Scientist: The target is the VapC45 PIN like domain-containing protein from Phytoactinopolyspora.
Target sequence: MRPEFFLDRSLGKLVAQHLRDRGWIIHRIADHYADDAQDIPDEDWIEEGISRGWSLLTKDRRIRYREWERSALTHGVMFRLSNGNLSITQMVRWLENSRTRIWDVTSHAGPEIWVVYENEVIKRWPTD
Starting binder, a minibinder of 63 residues: SLTLADLEQYTEAEPRAMFYGLVAYRANAPFSPEERAALQEFIIHFYELFREFKRRLRARRRQ

Folding the sequences together gives this model.
């Protein structure tokens, strides 16, 4: 089954379009919810993705949101870019560099958080 | 069929536990393709009701 991804607002339209052009199945929370998803708590969009069987994708590195997101992430997989300041081209390239591993990991029951670096993707939670 | 009224007797904890139980059941049970599709439709419907239930609880807390 082809993996599907749910992108939070931190990733814009152009990242989604570039990934779709490369064969990724992309859903954006900004397209999924009214009002550009301005009022959607992180818990809710994470749970929505879990309900749909989608893996989650973000570049938001804030520790309070990560702890909050871990509490909501009871199943499935979240991927987080390790650097929140990448250009659109860099974001797409980093994801594409690890495409095979990322797509394989989406089949994991989770809960897991994997961090995407320039040339690798590493599970960072749970550590054990 | 499940409705929003069915959830309003609970605190947030019970529907949340039901949701995560359904997700775990989807992950672990051997289903035919038809059973899997039906379960998936039910999970999405349940979550849509649960989301609205949470929205209403949050609105009450602001008052």
């Amino acid at each position: 089954m082809r993996p599907e991804f749910f992108l939070d607002r931190s990733l814009g339209k152009l990242v989604a379009q570039h990934l779709r052009d490369r064969g990724w199945i992309i859903h954006r929370i900004a397209d999924h919810y009214a009002d550009d998803a301005q009022d959607i708590p992180d818990e809710d969009w994470i749970e929505e993705g879990i309900s749909r069987g989608w893996s989650l994708l973000t570049k938001d590195r804030r520790i309070r949101y990560r702890e909050w997101e871990r509490s909501a992430l009871t199943h499935g997989v979240m991927f987080r870019l390790s650097n929140g300041n990448l250009s659109i081209t860099q974001m797409v390239r980093w994801l594409e560099n690890s495409r095979t591993r990322i797509w394989d990991v989406t089949s994991h029951a989770g809960p897991e958080i994997w961090v995407v670096y320039e040339n690798e993707v590493i599970k960072r939670w749970p550590t054990d | 069929s499940l409705t929003l009224a069915d959830l309003e007797q609970y605190t947030e904890a019970e529907p949340r536990a039901m949701f995560y139980g359904l997700v775990a059941y989807r992950a672990n049970a051997p289903f035919s393709p038809e059973e899997r599709a039906a379960l998936q439709e039910f999970i999405i419907h349940f979550y849509e009701l649960f989301r609205e239930f949470k929205r209403r609880l949050r609105a009450r807390r602001r008052q």
Every structure here is modelled, and each verdict on binding is a prediction drawn from a computed score of that modelled interface, not a measurement.

Scientist: The first round changes the starting design, our first reference, by a single mutation, P15V. P15 sits in the binder's helix 2 and has no lasting contact with the target. Suppose someone swapped in that valine. Would it be an upgrade for binding?

Colleague: Yes, a predicted upgrade, so V15 is carried into the reference. V15 has no lasting target contact either, so the contacts don't explain the gain. Valine may simply suit a helix better than proline does, but that is an inference.

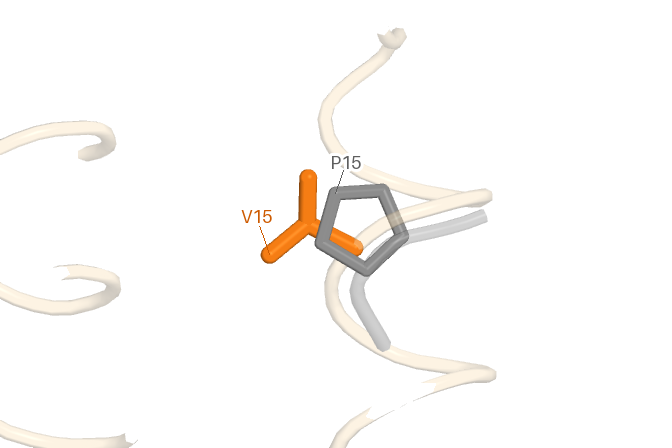
Close-up of P15V, with the old side chain in gray and the new one in orange; target residues would be blue, but none is close enough to be drawn. The close-ups each come from a single predicted structure, whose polar contacts are dashed; the description keeps to bonds found in a majority of the models.

Scientist: Next come three mutations together: F19W, E48F and F50L. F19, in helix 2, packs against the target's E47, I50 and S51. In helix 3, the binder's E48 only grazes the target's R52, and F50 only grazes E47. What happens to predicted affinity?

Colleague: It falls steeply, and the reference stays as it was. The model doesn't settle on a placement for any of the three new side chains, so there are no new contacts to read. Tryptophan is bulkier than phenylalanine and may not fit where F19 packs, but the round can't say which mutation does the harm.

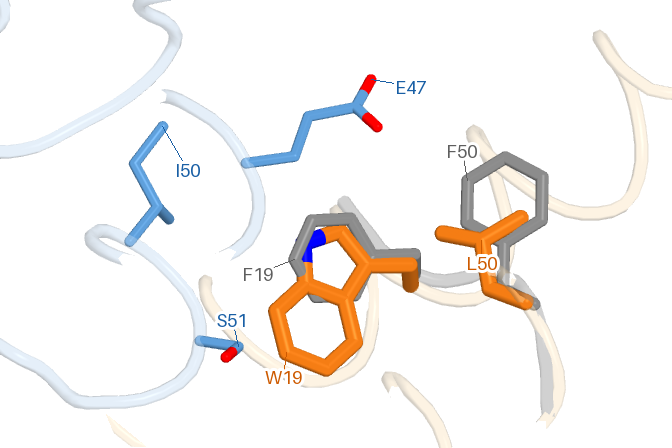
Close-up of F19W and F50L laid onto the reference pose, with the target's E47, I50 and S51.

Scientist: This round pairs R26N with I44P. R26, in helix 2, hydrogen-bonds to the backbone of the target's I50 and S51. I44, in helix 3, packs on R52. Is predicted binding better or worse with both changed?

Colleague: Far worse, so neither is kept. Neither N26 nor P44 has a pose the model trusts. Asparagine is shorter than arginine and uncharged, and proline tends to disrupt a helix, so either could plausibly be at fault. The two aren't separated here.

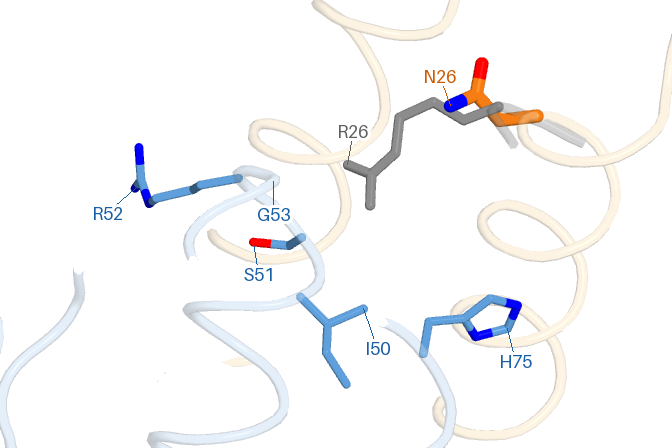
Close-up of R26N, with the target's I50, S51, R52, G53 and H75.

Scientist: Now Y47V with E48D, both in helix 3. Y47 hydrogen-bonds to the backbone of the target's D44 and to E47, and packs on E47, E48 and S51. The binder's E48 still just brushes R52. In the model, does the pair tighten or loosen the complex?

Colleague: Neither; predicted binding is about the same, and the reference is unchanged. V47 still packs on E47 and S51 but has no hydrogen bonds, and D48 puts a negative charge near the target's own E48. Elsewhere F50 now packs on E47 and K54 gains a salt bridge with E43, while R58 loses its own with D44. Those gains may offset the losses.

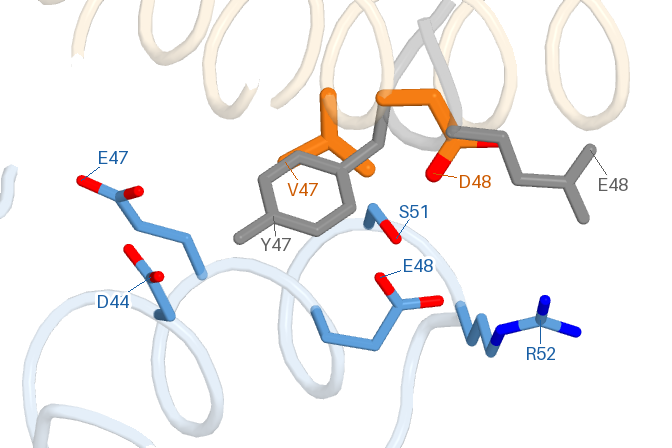
Close-up of Y47V and E48D, with the target's D44, E47, E48, S51 and R52.

Scientist: Y47 again, this time alone: Y47E. The tyrosine's contacts are as before, hydrogen bonds to D44's backbone and to E47, and packing on E47, E48 and S51. Would glutamate there be an upgrade?

Colleague: No, a large predicted downgrade, and it is dropped. The model finds no reliable position for E47 of the binder. As the only change, it carries the blame itself. The likely reason is charge: a negative side chain is placed among the target's D44, E47 and E48.

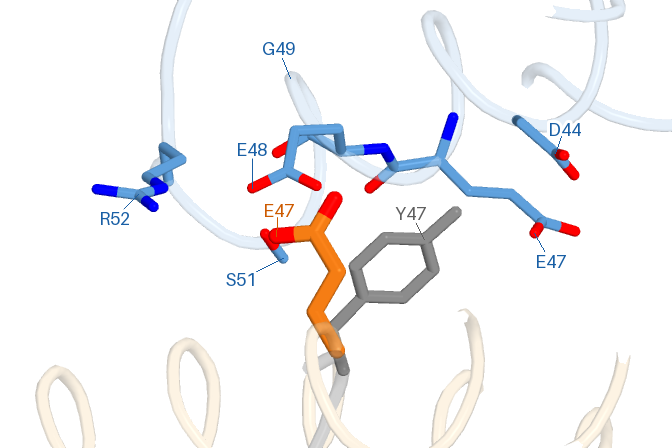
Close-up of Y47E laid onto the reference pose, with the target's D44, E47, E48, G49, S51 and R52.

Scientist: Three mutations next: E12L and Y25I in helix 2, and E41D in helix 3. E12 lies near the target's E43, like charge facing like. Y25 and E41 have no lasting target contact. How does predicted affinity respond?

Colleague: It rises, and all three join the reference. None of the new residues makes a lasting contact, so the gain isn't from new packing on the target. Removing E12's negative charge from beside E43 is a reasonable explanation, though the other two mutations could share in it.

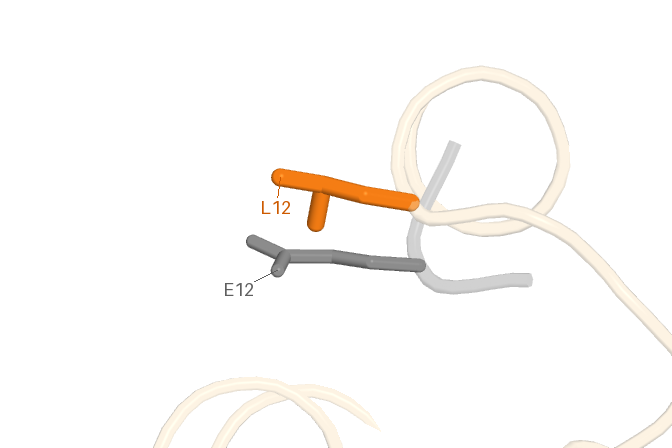
Close-up of E12L, with no target residue close enough to be drawn.

Scientist: Back to R26, now with R26Q alone. The arginine still hydrogen-bonds to the backbone of I50 and S51. Glutamine is polar too, so is predicted binding better or worse?

Colleague: Much worse, and the arginine stays. Q26 has no dependable pose. Since nothing else changed, the loss belongs to this position. Glutamine is shorter and lacks the positive charge, so being polar is probably not enough here.

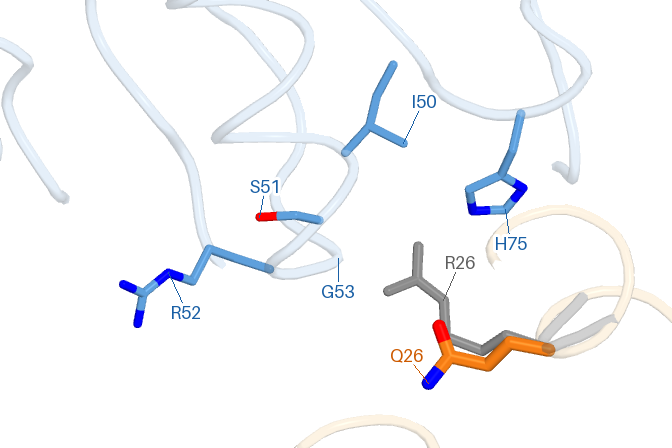
Close-up of R26Q laid onto the reference pose, with the target's I50, S51, R52, G53 and H75.

Scientist: This round brings in three asparagines: R16N, A24N and Y47N. R16, in helix 2, forms salt bridges with the target's E43 and E47. A24 has no lasting contact. Y47 has its hydrogen bonds to D44's backbone and E47, plus its packing on E47, E48 and S51. Does the modelled complex tighten or loosen?

Colleague: It loosens greatly, and none is kept. There are gains: N24 hydrogen-bonds to H75 and packs on it, and Q40 reaches R52. But N16 merely skims E47, and N47 is left with a hydrogen bond to E48 and packing on S51. Losing R16's charge beside two acids probably hurts, though the round doesn't isolate it.

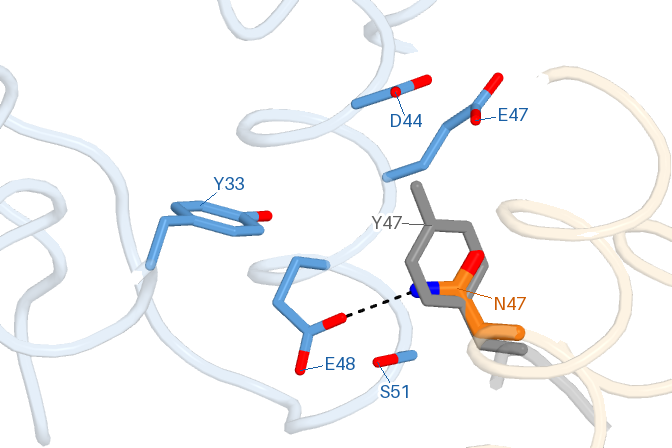
Close-up of Y47N, with the target's Y33, D44, E47, E48 and S51.

Scientist: Now I44E, Y47F and E48R, all in helix 3. I44 packs on R52, Y47 has the same contacts as before, and the binder's E48 barely meets R52. Suppose someone swapped in all three. An upgrade?

Colleague: No, a predicted downgrade, plain but not among the largest. The reference holds. E44 still packs on R52, and F47 keeps all of the tyrosine's packing but neither hydrogen bond. R48 has no lasting contact. The missing hydroxyl on F47 may matter, but three mutations are mixed together here.

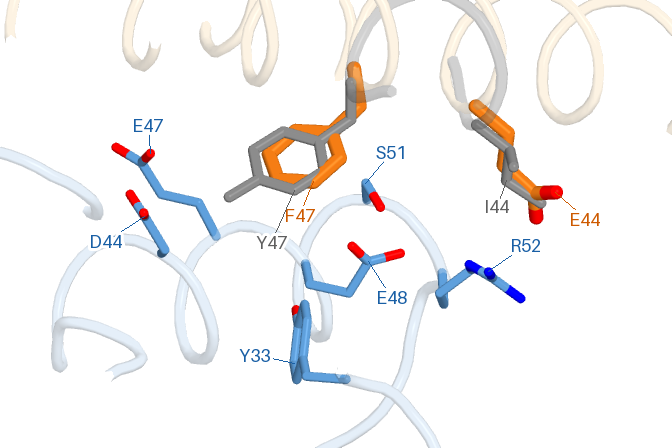
Close-up of Y47F and I44E, with the target's Y33, D44, E47, E48, S51 and R52.

Scientist: A single, gentle-looking mutation: I43L. I43, in helix 3, packs on the target's S51. What does predicted affinity do?

Colleague: It drops sharply, so I43 remains. L43 still packs on S51, and Q40 even gains packing on R52. The contacts don't account for the size of the loss. The two side chains are equally greasy and differ only in shape, so shape may be what counts.

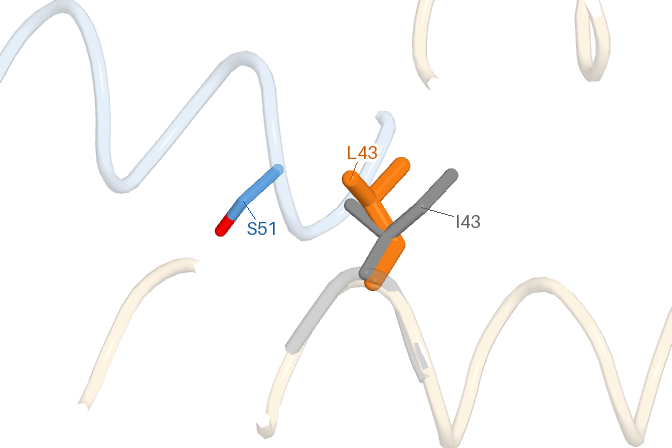
Close-up of I43L, with the target's S51.

Scientist: Next, Y20N in helix 2 with K54V in helix 3. In the current reference Y20 packs on I50, and K54 forms salt bridges with D44 and E47. Better or worse?

Colleague: Far worse by prediction, and both are dropped. Neither new side chain gets a believable placement. Valine can't replace lysine's positive charge beside two acids, and asparagine is a poor match for greasy I50. Either could be the cause.

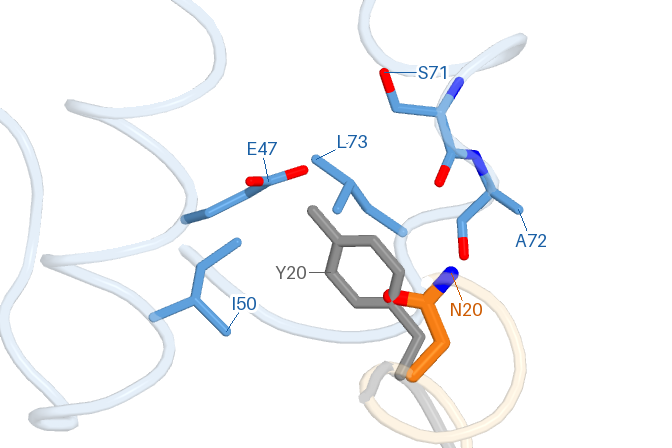
Close-up of Y20N laid onto the reference pose, with the target's E47, I50, S71, A72 and L73.

Scientist: I44F and Y47A come together in this round. I44 packs on R52, and Y47 keeps its hydrogen bonds to D44's backbone and E47 along with its packing on E47, E48 and S51. Does the model tighten or loosen?

Colleague: It loosens badly, and the reference stands. The model can't place F44 or A47 with any certainty. Alanine is too small to replace much of tyrosine's packing, which is the likelier problem, but F44 can't be cleared.

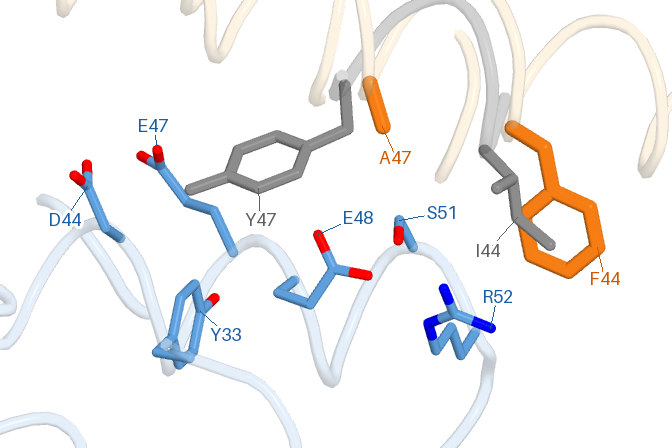
Close-up of Y47A and I44F, with the target's Y33, D44, E47, E48, S51 and R52.

Scientist: R26S with its helix 2 neighbor A27G. R26 holds the backbone of I50 and S51 by hydrogen bonds, and A27 only just reaches H75. Would this be an upgrade?

Colleague: No, a severe predicted downgrade, and neither is carried forward. Both new residues lack a trustworthy pose. Serine is far shorter than arginine and uncharged, in line with what R26Q showed alone. Glycine also tends to loosen a helix, so it may contribute.

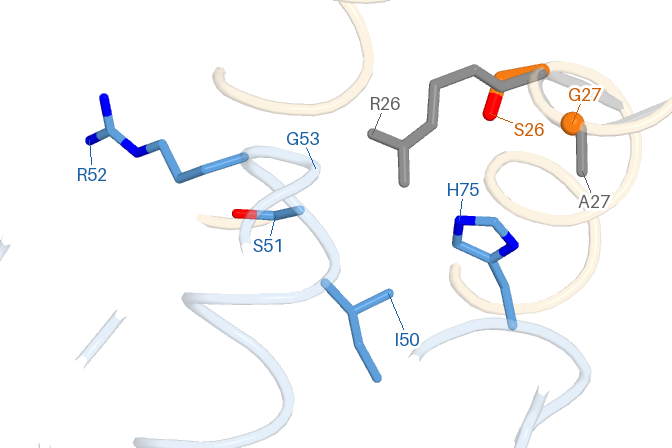
Close-up of R26S and A27G laid onto the reference pose, with the target's I50, S51, R52, G53 and H75.

Scientist: Now Q9R, in a loop, with Y20V in helix 2. Q9 has no lasting target contact, and Y20 packs on I50. Describe the change in predicted affinity.

Colleague: It rises, and both mutations enter the reference. R9 still makes no lasting contact, while V20 packs on the target's T74 instead of I50. A small greasy side chain seems to be acceptable at 20, but the gain can't be divided between the two.

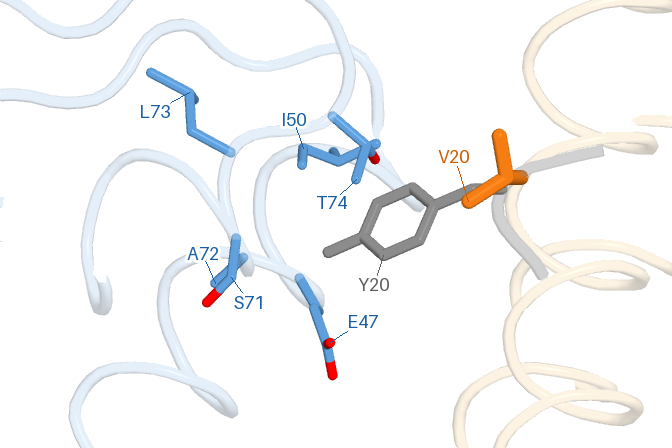
Close-up of Y20V, with the target's E47, I50, S71, A72, L73 and T74.

Scientist: From that new reference, V23I in helix 2 and R51F in helix 3. V23 packs on I50 and H75, and R51 packs on Y33 and D44. Is binding predicted to be better or worse?

Colleague: Better, so I23 and F51 are both kept. I23 packs on the same two residues, and F51 adds I40 to Y33 and D44. There is a cost: Y47 loses its hydrogen bond to E47, and K54 its salt bridge with E43. An aromatic ring beside Y33 and I40 probably helps, though V23I may share the credit.

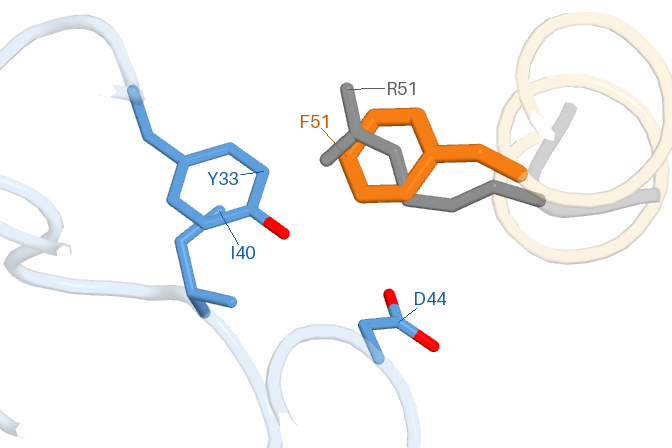
Close-up of R51F, with the target's Y33, I40 and D44.

Scientist: This round has I23L, R26W and F51R, the last of which restores the original arginine. I23 packs on I50 and H75, R26 hydrogen-bonds to the backbone of I50 and S51, and F51 packs on Y33, I40 and D44. Tighter or looser in the model?

Colleague: Much looser, and all three are rejected. None of them has a firm pose. Tryptophan is large and uncharged, so it is a poor stand-in for R26, but the effects of the three can't be told apart.

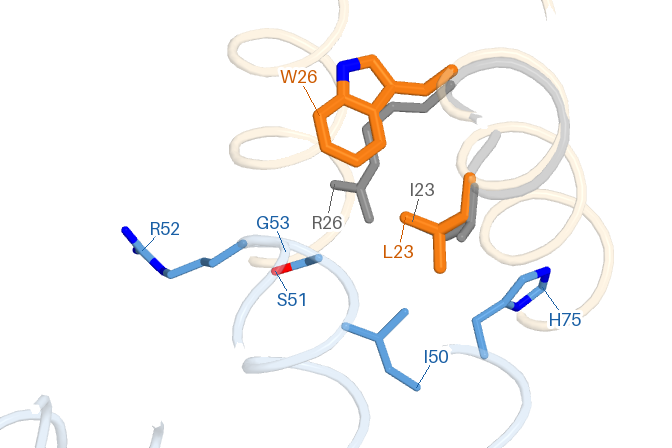
Close-up of I23L and R26W laid onto the reference pose, with the target's I50, S51, R52, G53 and H75.

Scientist: And R16Q with R58W? R16 forms salt bridges with E43 and E47, and R58, in helix 3, with E43 and D44. Suppose someone swapped in both. An upgrade?

Colleague: No, a large predicted downgrade, and the reference is unchanged. Q16 scarcely touches E47, W58 has no lasting contact, and F51 loses its packing on Y33 and I40. Two positive charges disappear from an acidic patch, which probably explains much of it.

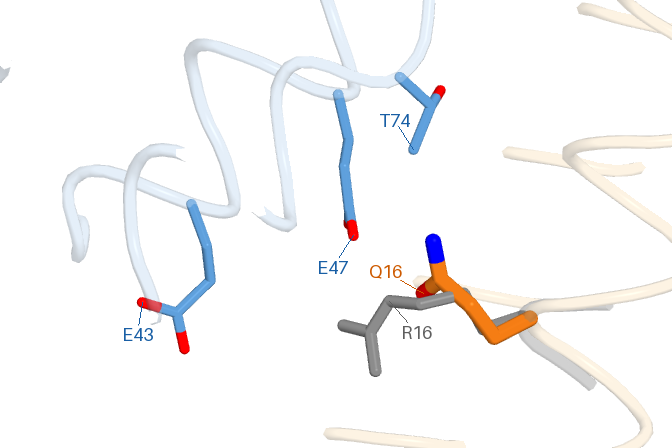
Close-up of R16Q, with the target's E43, E47 and T74.

Scientist: Which design comes out best overall, then?

Colleague: The reference that came out of the V23I and R51F round. It carries Q9R, E12L, P15V, Y20V, V23I, Y25I, E41D and R51F, and its predicted binding is far better than the starting design's.
Best design: SLTLADLERYTLAEVRAMFVGLIAIRANAPFSPEERAALQDFIIHFYELFFEFKRRLRARRRQ

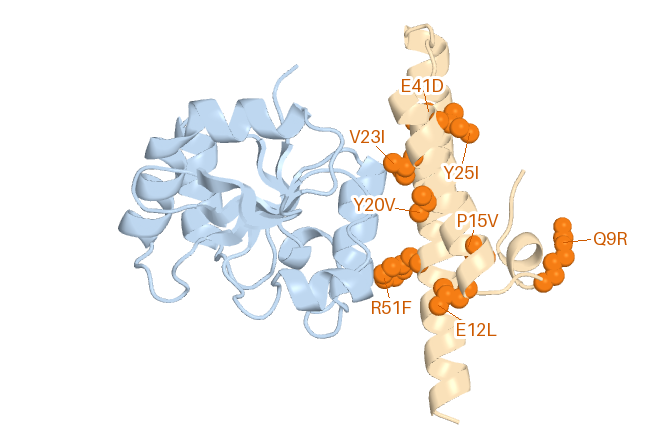
The whole final complex, with the target in pale blue, the binder in pale orange, and the side chains that differ from the start as orange spheres.

Scientist: So what does this target want from a binder?

Colleague: The predictions favor positive charge facing its acidic helix. R16, K54 and R58 pair with E43, D44 and E47, and every round that removed one of them fell steeply, though always with other mutations alongside. Negative charge is best avoided there: Y47E fails alone, and losing E12 came with a gain.

R26 looks the least replaceable. Its side chain holds the backbone of I50 and S51, and Q, N, S and W all coincide with large losses, with Q tested alone.

Position 47 favors a side chain that packs on E47 and S51, ideally tyrosine, which also bonds to D44's backbone. Valine was tolerated in its pairing with E48D, whereas E, N and A went with heavy losses and F with a smaller one.

The greasy positions need the right shape as well as the right character. I43 should stay, since even leucine costs a lot. F19 and I44 are best left alone, though their replacements were never tested singly. Position 20 accepts valine but probably not asparagine, 23 suits isoleucine, and 51 favors phenylalanine against Y33 and I40.

Finally, P15V helped without touching the target, so residues away from the interface deserve attention too.